# Design review: a nanobody against a tetratricopeptide repeat protein

The starting design is a 122-residue nanobody with no reliably predicted position on its target, a helical tetratricopeptide repeat protein from Gammaproteobacteria. All structures and binding outcomes here are computed predictions, not experimental measurements.

Target sequence: MDTIIKQAIELRKEAKYQESRDLLATLLDDEKYAAKAHLHIAWSYDNQGKEQQAIEHYVLSLSGVLSSVERFDALFGLASTYRSLGLYAEALSYFEQTK

Starting nanobody: QVQLQESGGGLVQAGGSLRLSCAAAGRTDSIDAVGWFRQAPGKEREFVGTMDWGVDSTYYADSVKGRFIISRDNAKNTVYLQMNSLKPEDTAVYYCAAAKIPSFFSDRYNYWGQGTQVTVSS

Computed backbone of the complex, before any changes:
Amino acid sequence: MDTIIKQAIELRKEAKYQESRDLLATLLDDEKYAAKAHLHIAWSYDNQGKEQQAIEHYVLSLSGVLSSVERFDALFGLASTYRSLGLYAEALSYFEQTK
Amino acid sequence: QVQLQESGGGLVQAGGSLRLSCAAAGRTDSIDAVGWFRQAPGKEREFVGTMDWGVDSTYYADSVKGRFIISRDNAKNTVYLQMNSLKPEDTAVYYCAAAKIPSFFSDRYNYWGQGTQVTVSS
């Protein structure tokens, strides 16, 4: 499981975004890792500027089990992505939750 | 596209203070956050603190809370790390990194400085 996450990170760094997401998708049925996998999928979409897909996965990650630092990053990512879409009220709401 | 340069490192006695600078040049409108990371010999790079000036917030690792303060000078495109009450375990190479979104995770930062050495002697 940790090996899959590490491989997905390396694929994203190489701009192999779909390959990274395909690898992460193998974790989505595992309750223990699903939220973390969604977070990394969201980061992959964010890097491509695919805001709507990133939002969907940030929201899914926040509904599951995340460490406090992972939750912080999910909230910042979600807020920043809403801000990029011009949805400032939503962005502000999520930024406030990081405090 | 964004270049970062750390400065201000050096040798200091325990209990002392140092102020690091992270000067940004280039397309600085493409970033809204700076993170500070450090790497001690033989250890992995670890998070120190981050600042997001889009919402004017800062966050710190527990090991430095209350001792380190991040601030920014908009006119100079420079972010500072004020390090107070320094301990030998703060000895490391300190890196600044920049991104659009702040993060606790180093792999989320797009631009990195070359690092500046901080050595705290007992």

Numbering is sequential along each chain, without an antibody scheme. Each trial mutates the parent sequence, meaning the best nanobody so far, and is compared with it.

## Trial 1: S103L

The S103L variant is predicted to bind worse. Leucine replaces a small hydroxyl side chain in CDR3 with a larger, nonpolar one. Neither version has a dependable placement, so contacts cannot explain the decline. The starting design remains the parent sequence.

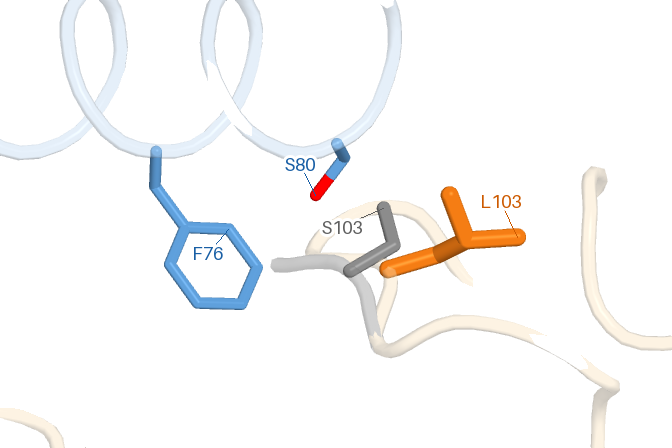
S103L near target F76 and S80, with the old binder laid onto the new pose, the old side chain gray, the new one orange and target residues blue. These views use one predicted model apiece and draw its polar contacts as dashes; the text follows the consensus of the predictions, so the two can differ.

## Trial 2: S57L

S57L improves predicted binding. The nanobody now settles into a definite position, with the new CDR2 leucine against target F95. A nonpolar side chain can cover an aromatic ring as serine cannot, which plausibly supplies an anchor. S57L is carried forward.

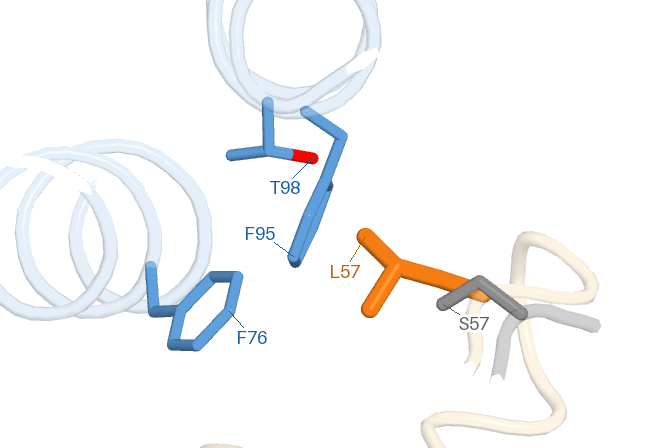
S57L beside target F76, F95 and T98.

## Trial 3: L57D

Under L57D, the modelled interaction is strongly disfavored. The leucine lay against target F95, whereas the aspartate variant cannot be placed reliably. Burying a carboxylate against a phenyl ring is costly, so this position probably needs hydrophobic character. Leucine stays.

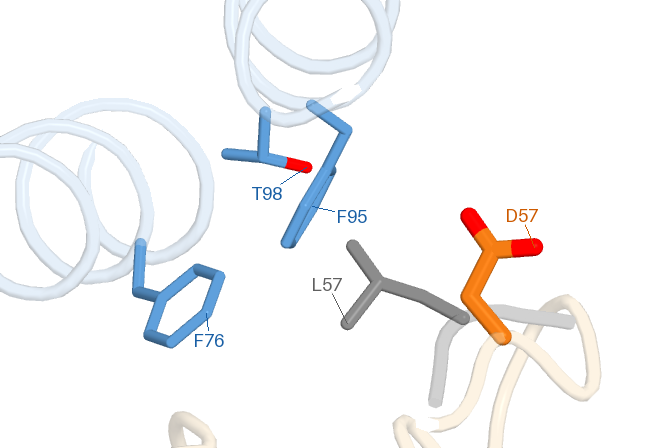
L57D laid onto the earlier design's pose, with target F76, F95 and T98.

## Trial 4: S103A

Consider S103A, which greatly worsens predicted binding. In the parent sequence, the CDR3 serine hydrogen-bonds to target D73. Alanine lacks the hydroxyl, and the placement becomes uncertain, suggesting that the loop in its present form relies on that bond. Serine stays.

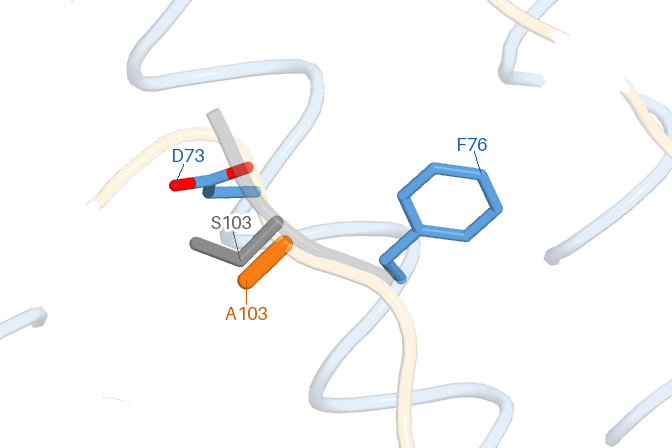
S103A beside target D73 and F76.

## Trial 5: D52N/Y59P

For D52N/Y59P, the interface is expected to be weaker. In CDR2, D52 formed a salt bridge with target R83, while Y59 touched target F76 and T98 and hydrogen-bonded to the latter. Asparagine removes the charge, and proline removes the aromatic ring and constrains the backbone. Either could explain why the variant has no settled position. Neither is kept.

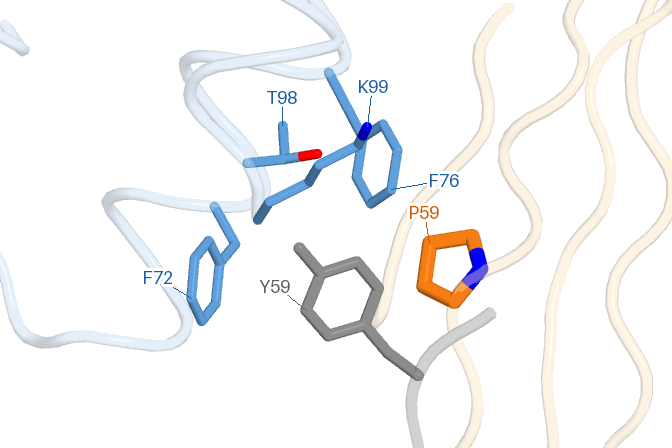
Y59P with target F72, F76, T98 and K99.

## Trial 6: F105V

F105V sharply reduces predicted binding. The CDR3 phenylalanine lay across target W43, V69, E70 and D73, and with valine the model finds no trustworthy arrangement. Valine is nonpolar too, but probably cannot span that surface from this loop. The mutation is dropped.

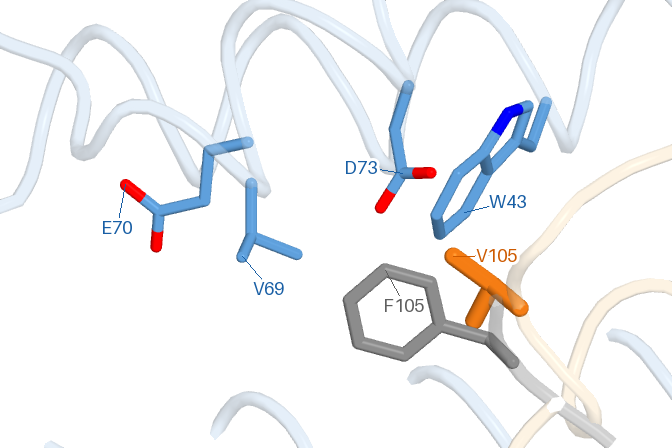
F105V among target W43, V69, E70 and D73.

## Trial 7: F105N

With F105N, the computed interaction is heavily disfavored. A small polar amide replaces the ring that covered target W43 and V69, and the placement again becomes unreliable. With the rest of CDR3 unchanged, the ring appears hard to replace, and F105 stays.

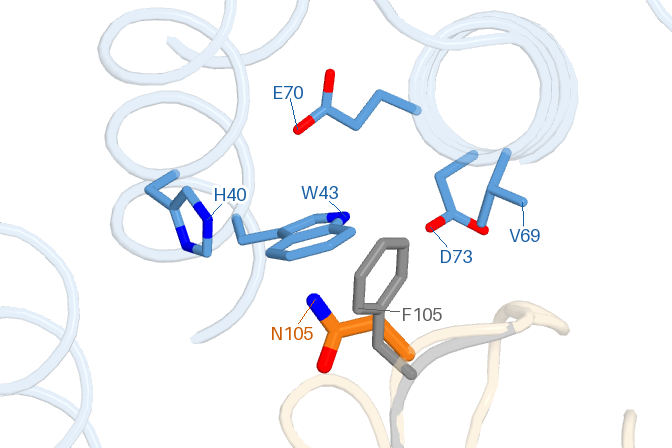
F105N among target H40, W43, V69, E70 and D73.

## Trial 8: I101R/D107E

Consider the CDR3 pair I101R/D107E, which greatly improves predicted binding. I101 only rested against target S80. Arginine keeps that contact, forms a salt bridge with target D46 and hydrogen-bonds to target T81 and S84. Its long, positive side chain seems well suited to this acidic, hydroxyl-rich site, despite the like charge of target R83 nearby.

At 107, glutamate stays against target I9, reaches W43 and replaces the aspartate's salt bridge to R12 with a backbone hydrogen bond. Elsewhere, binder D52 gains a hydrogen bond to target S80, while binder R108 loses its salt bridge to target D46. The trial cannot divide the credit, and both mutations are carried forward.

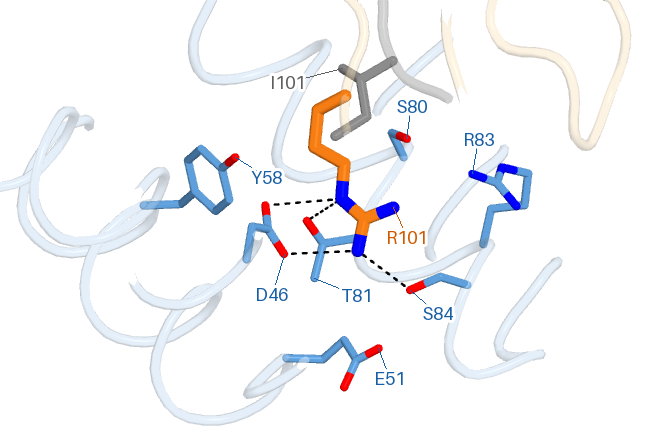
I101R among target D46, E51, Y58, S80, T81, R83 and S84.

## Trial 9: V55M

The V55M variant is predicted to bind better. The CDR2 valine touched target R83 and F95. Methionine keeps R83 and trades F95 for Y88 and L92, and binder D32 in CDR1 also comes against target R83. The longer, flexible side chain probably fits this hydrophobic patch more fully. V55M joins the parent sequence.

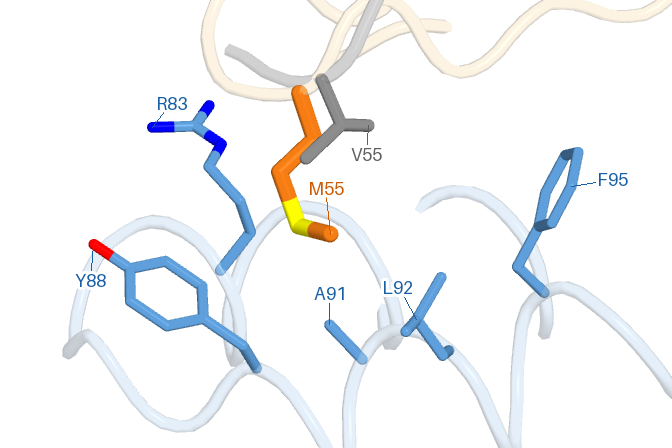
V55M among target R83, Y88, A91, L92 and F95.

## Trial 10: S103A

On the updated parent sequence, S103A reduces predicted binding by a large margin. The serine's hydrogen bond to target D73 disappears, and alanine only grazes target F72 and D73. Binder F104 also loses target D73 and binder F105 loses target W43, although binder R108 gains a salt bridge to D73. The hydroxyl may help position the neighboring phenylalanines, and serine is retained.

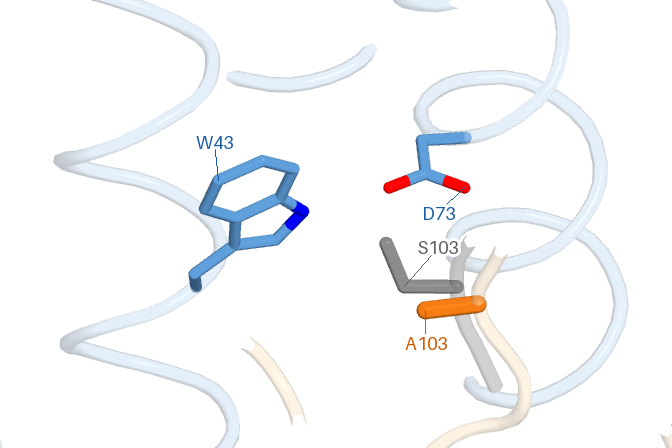
S103A near target W43 and D73.

## Trial 11: S103R

Under S103R, the modelled interaction is strongly disfavored. Arginine could in principle pair with target D73, the serine's hydrogen-bond partner, yet the variant has no credible placement. It may simply be too large for this spot. The parent sequence stands.

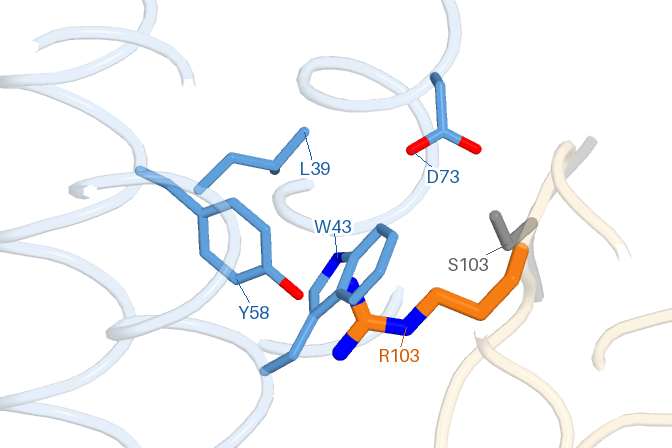
S103R laid onto the earlier design's pose, with target L39, W43, Y58 and D73.

## Trial 12: R101S/S103R/F105Y/E107W

Consider R101S/S103R/F105Y/E107W, which makes predicted binding far worse. The nanobody shifts on the target. S101 hydrogen-bonds to target S80 and S84 but has no salt bridge to D46, and R103 bonds to target S80 instead of D73. Y105 keeps target W43 and hydrogen-bonds to D73 but leaves V69 and E70, while W107 lies against target R12 and W43.

Binder T50 and L57 both lose target F76. The new contacts apparently do not compensate, though no single mutation can be blamed. All are discarded.

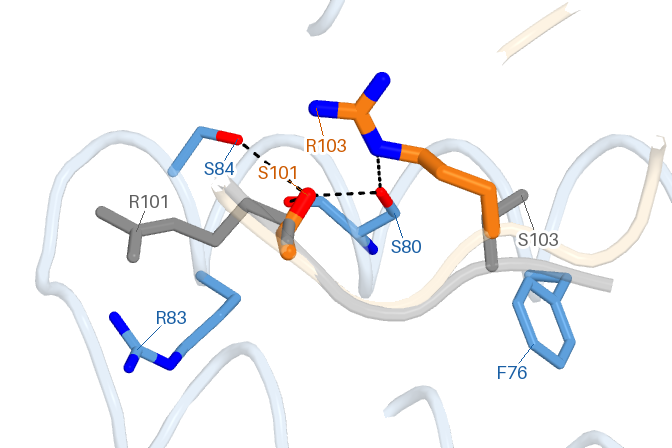
R101S and S103R with target F76, S80, R83 and S84, the old binder laid onto the new pose.

## Trial 13: E107R

For E107R, the interface is expected to be much weaker. Glutamate touched target I9 and W43 and made a backbone hydrogen bond with R12, whereas the arginine variant cannot be positioned with confidence. Repulsion from target R12 and K13 is a plausible cause. E107 stays.

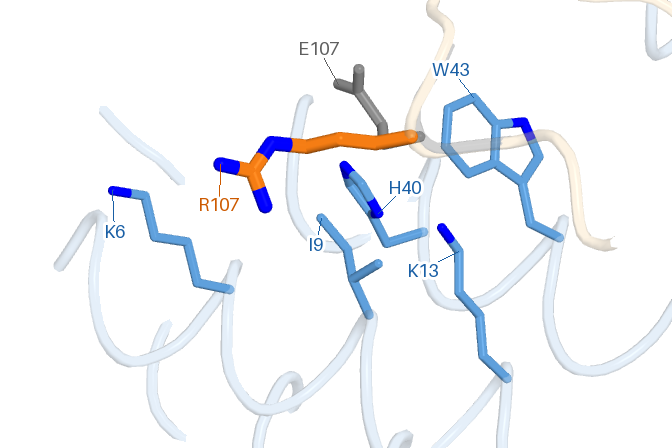
E107R laid onto the earlier design's pose, with target K6, I9, K13, H40 and W43.

## Trial 14: L57V/P102I

L57V/P102I cuts predicted binding substantially. In CDR2, L57 by now touches both target F76 and F95, but the shorter valine reaches only F95. In CDR3, isoleucine keeps the proline's contact with target F76 and exchanges S80 for F95. Several CDR2 residues gain contact with target F95, while binder T50 loses F76. Poorer coverage of F76 or a reshaped loop could be responsible, and neither mutation is kept.

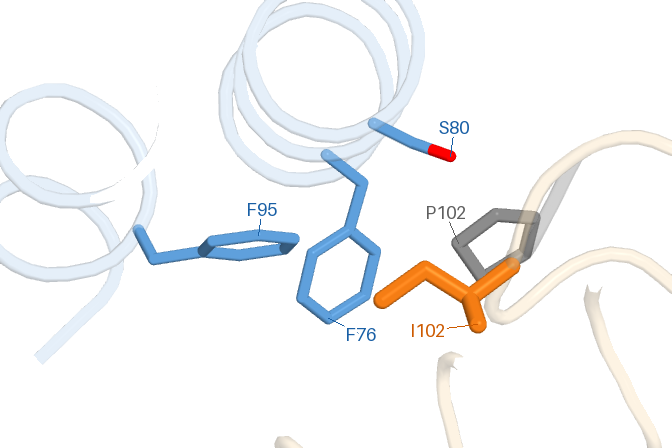
P102I beside target F76, S80 and F95.

## Trial 15: F105I

With F105I, the computed interaction is heavily disfavored. Isoleucine touches the same target residues as phenylalanine (W43, V69, E70 and D73), so the local contacts do not explain the result. Farther away, binder D32 loses its salt bridge to target R83 and binder M55 leaves target Y88, which may outweigh a new salt bridge from binder R101 to target E51. Phenylalanine stays.

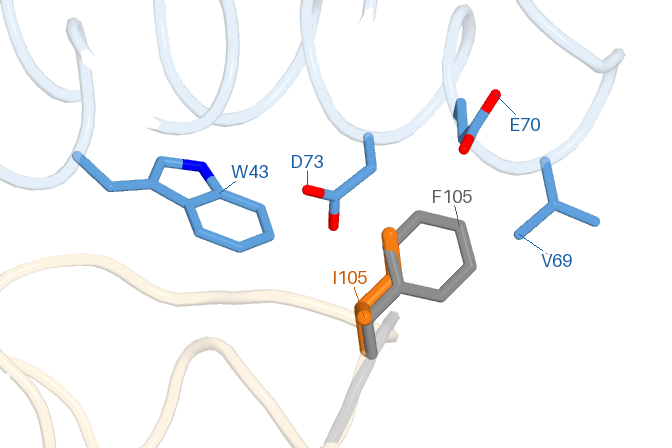
F105I among target W43, V69, E70 and D73.

## Trial 16: P102G/S103A/F104V/F105N

Consider P102G/S103A/F104V/F105N, which improves predicted binding. Where proline met target F76 and S80, G102 only brushes F76. A103 rests against target D73 without the serine's hydrogen bond. V104 keeps the contact with target F72 and the backbone hydrogen bond to D73, and adds V69. N105 gives up the ring's broad contact and makes its own backbone hydrogen bond with D73. Binder Y59 moves from target F76 to F72, and binder R101 gains a hydrogen bond to target S80.

S103A and F105N were each strongly unfavorable alone, so their effects seem to depend on their neighbors. Glycine's flexibility and the smaller side chains may let the loop engage target D73 in a different way. No mutation is isolated here, and the whole set is carried forward.

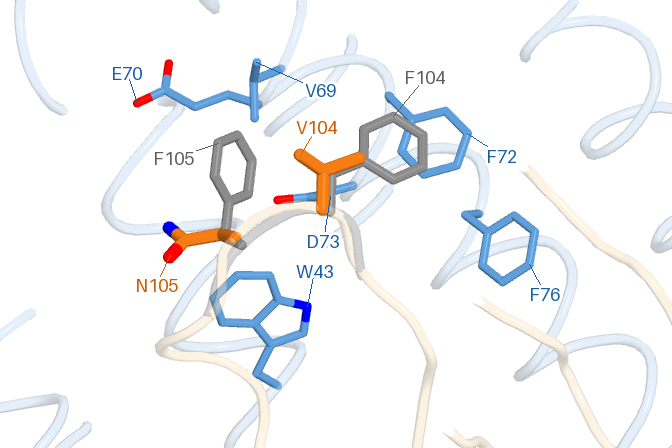
F104V and F105N with target W43, V69, E70, F72, D73 and F76.

## Trial 17: R101M

The R101M variant is predicted to bind far worse. Methionine touches target D46 and G77, but cannot reproduce the arginine's salt bridge to D46 or its hydrogen bonds to S80, T81 and S84. Binder D32 also loses its salt bridge to target R83. This single mutation suggests that length is not enough and the charged, hydrogen-bonding tip matters. R101 stays.

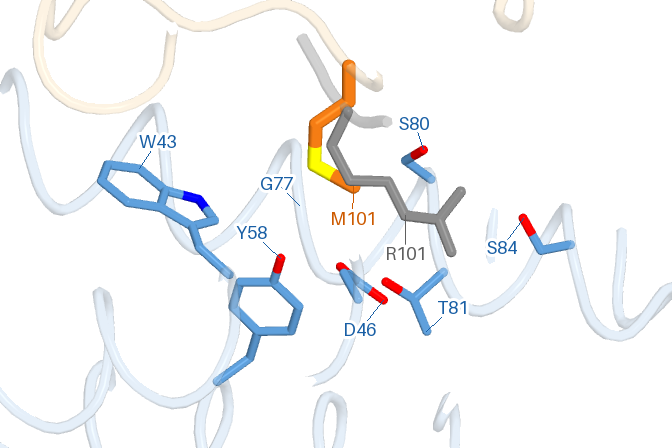
R101M among target W43, D46, Y58, G77, S80, T81 and S84.

## Trial 18: D52T/G54D/Y59V/R101N

D52T/G54D/Y59V/R101N reduces predicted binding. In CDR2, T52 loses the aspartate's salt bridge to target R83 and hydrogen bond to S80, and only skims F76. D54 makes a backbone hydrogen bond with target R83, which glycine scarcely reached, and V59 adds target F76 and F95 to the tyrosine's F72 contact. In CDR3, N101 touches target S80 and hydrogen-bonds to Y58 but loses D46. The lost charge pairs probably outweigh the gains, though the mutations cannot be separated. None is kept.

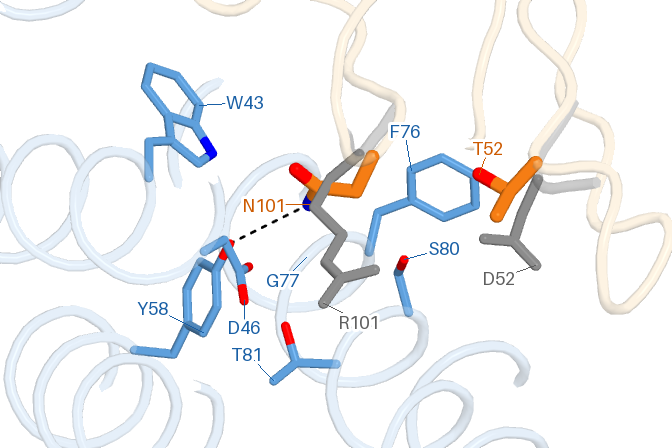
R101N and D52T with target W43, D46, Y58, F76, G77, S80 and T81.

## The final design

The best design overall comes from trial 16 and carries V55M/S57L/I101R/P102G/S103A/F104V/F105N/D107E. It has a confidently modelled interface and is predicted to bind far better than the start.

Final nanobody: QVQLQESGGGLVQAGGSLRLSCAAAGRTDSIDAVGWFRQAPGKEREFVGTMDWGMDLTYYADSVKGRFIISRDNAKNTVYLQMNSLKPEDTAVYYCAAAKRGAVNSERYNYWGQGTQVTVSS

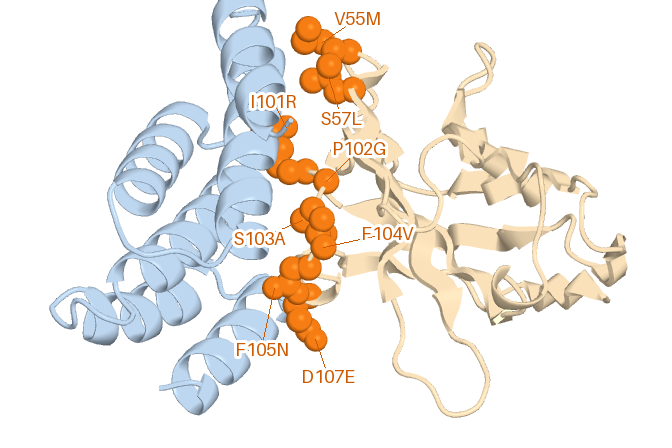
The final complex, with the target pale blue, the binder pale orange and the side chains that differ from the start as orange spheres.

## What this target wants

The predictions favor hydrophobic CDR2 side chains with enough reach: leucine at 57 against target F76 and F95, and methionine at 55 against target Y88 and L92. Beside these, they favor complementary charges, with binder R101 pairing with target D46 and bonding to S80, T81 and S84, and binder D32 and D52 pairing with target R83.

Binder positions 102 to 105 are best treated as a unit that engages target D73 and the nearby V69 and F72. The preferred version is the compact G102, A103, V104 and N105, which uses backbone hydrogen bonds. The earlier version tolerates none of the single substitutions tried at S103 or F105. At 107, glutamate appears to suit the surface around target I9 and R12.

The predictions argue against aspartate at 57, a bulky residue at 103, a positive charge at 107 and an uncharged residue at 101. They also warn against judging a CDR3 mutation apart from its neighbors.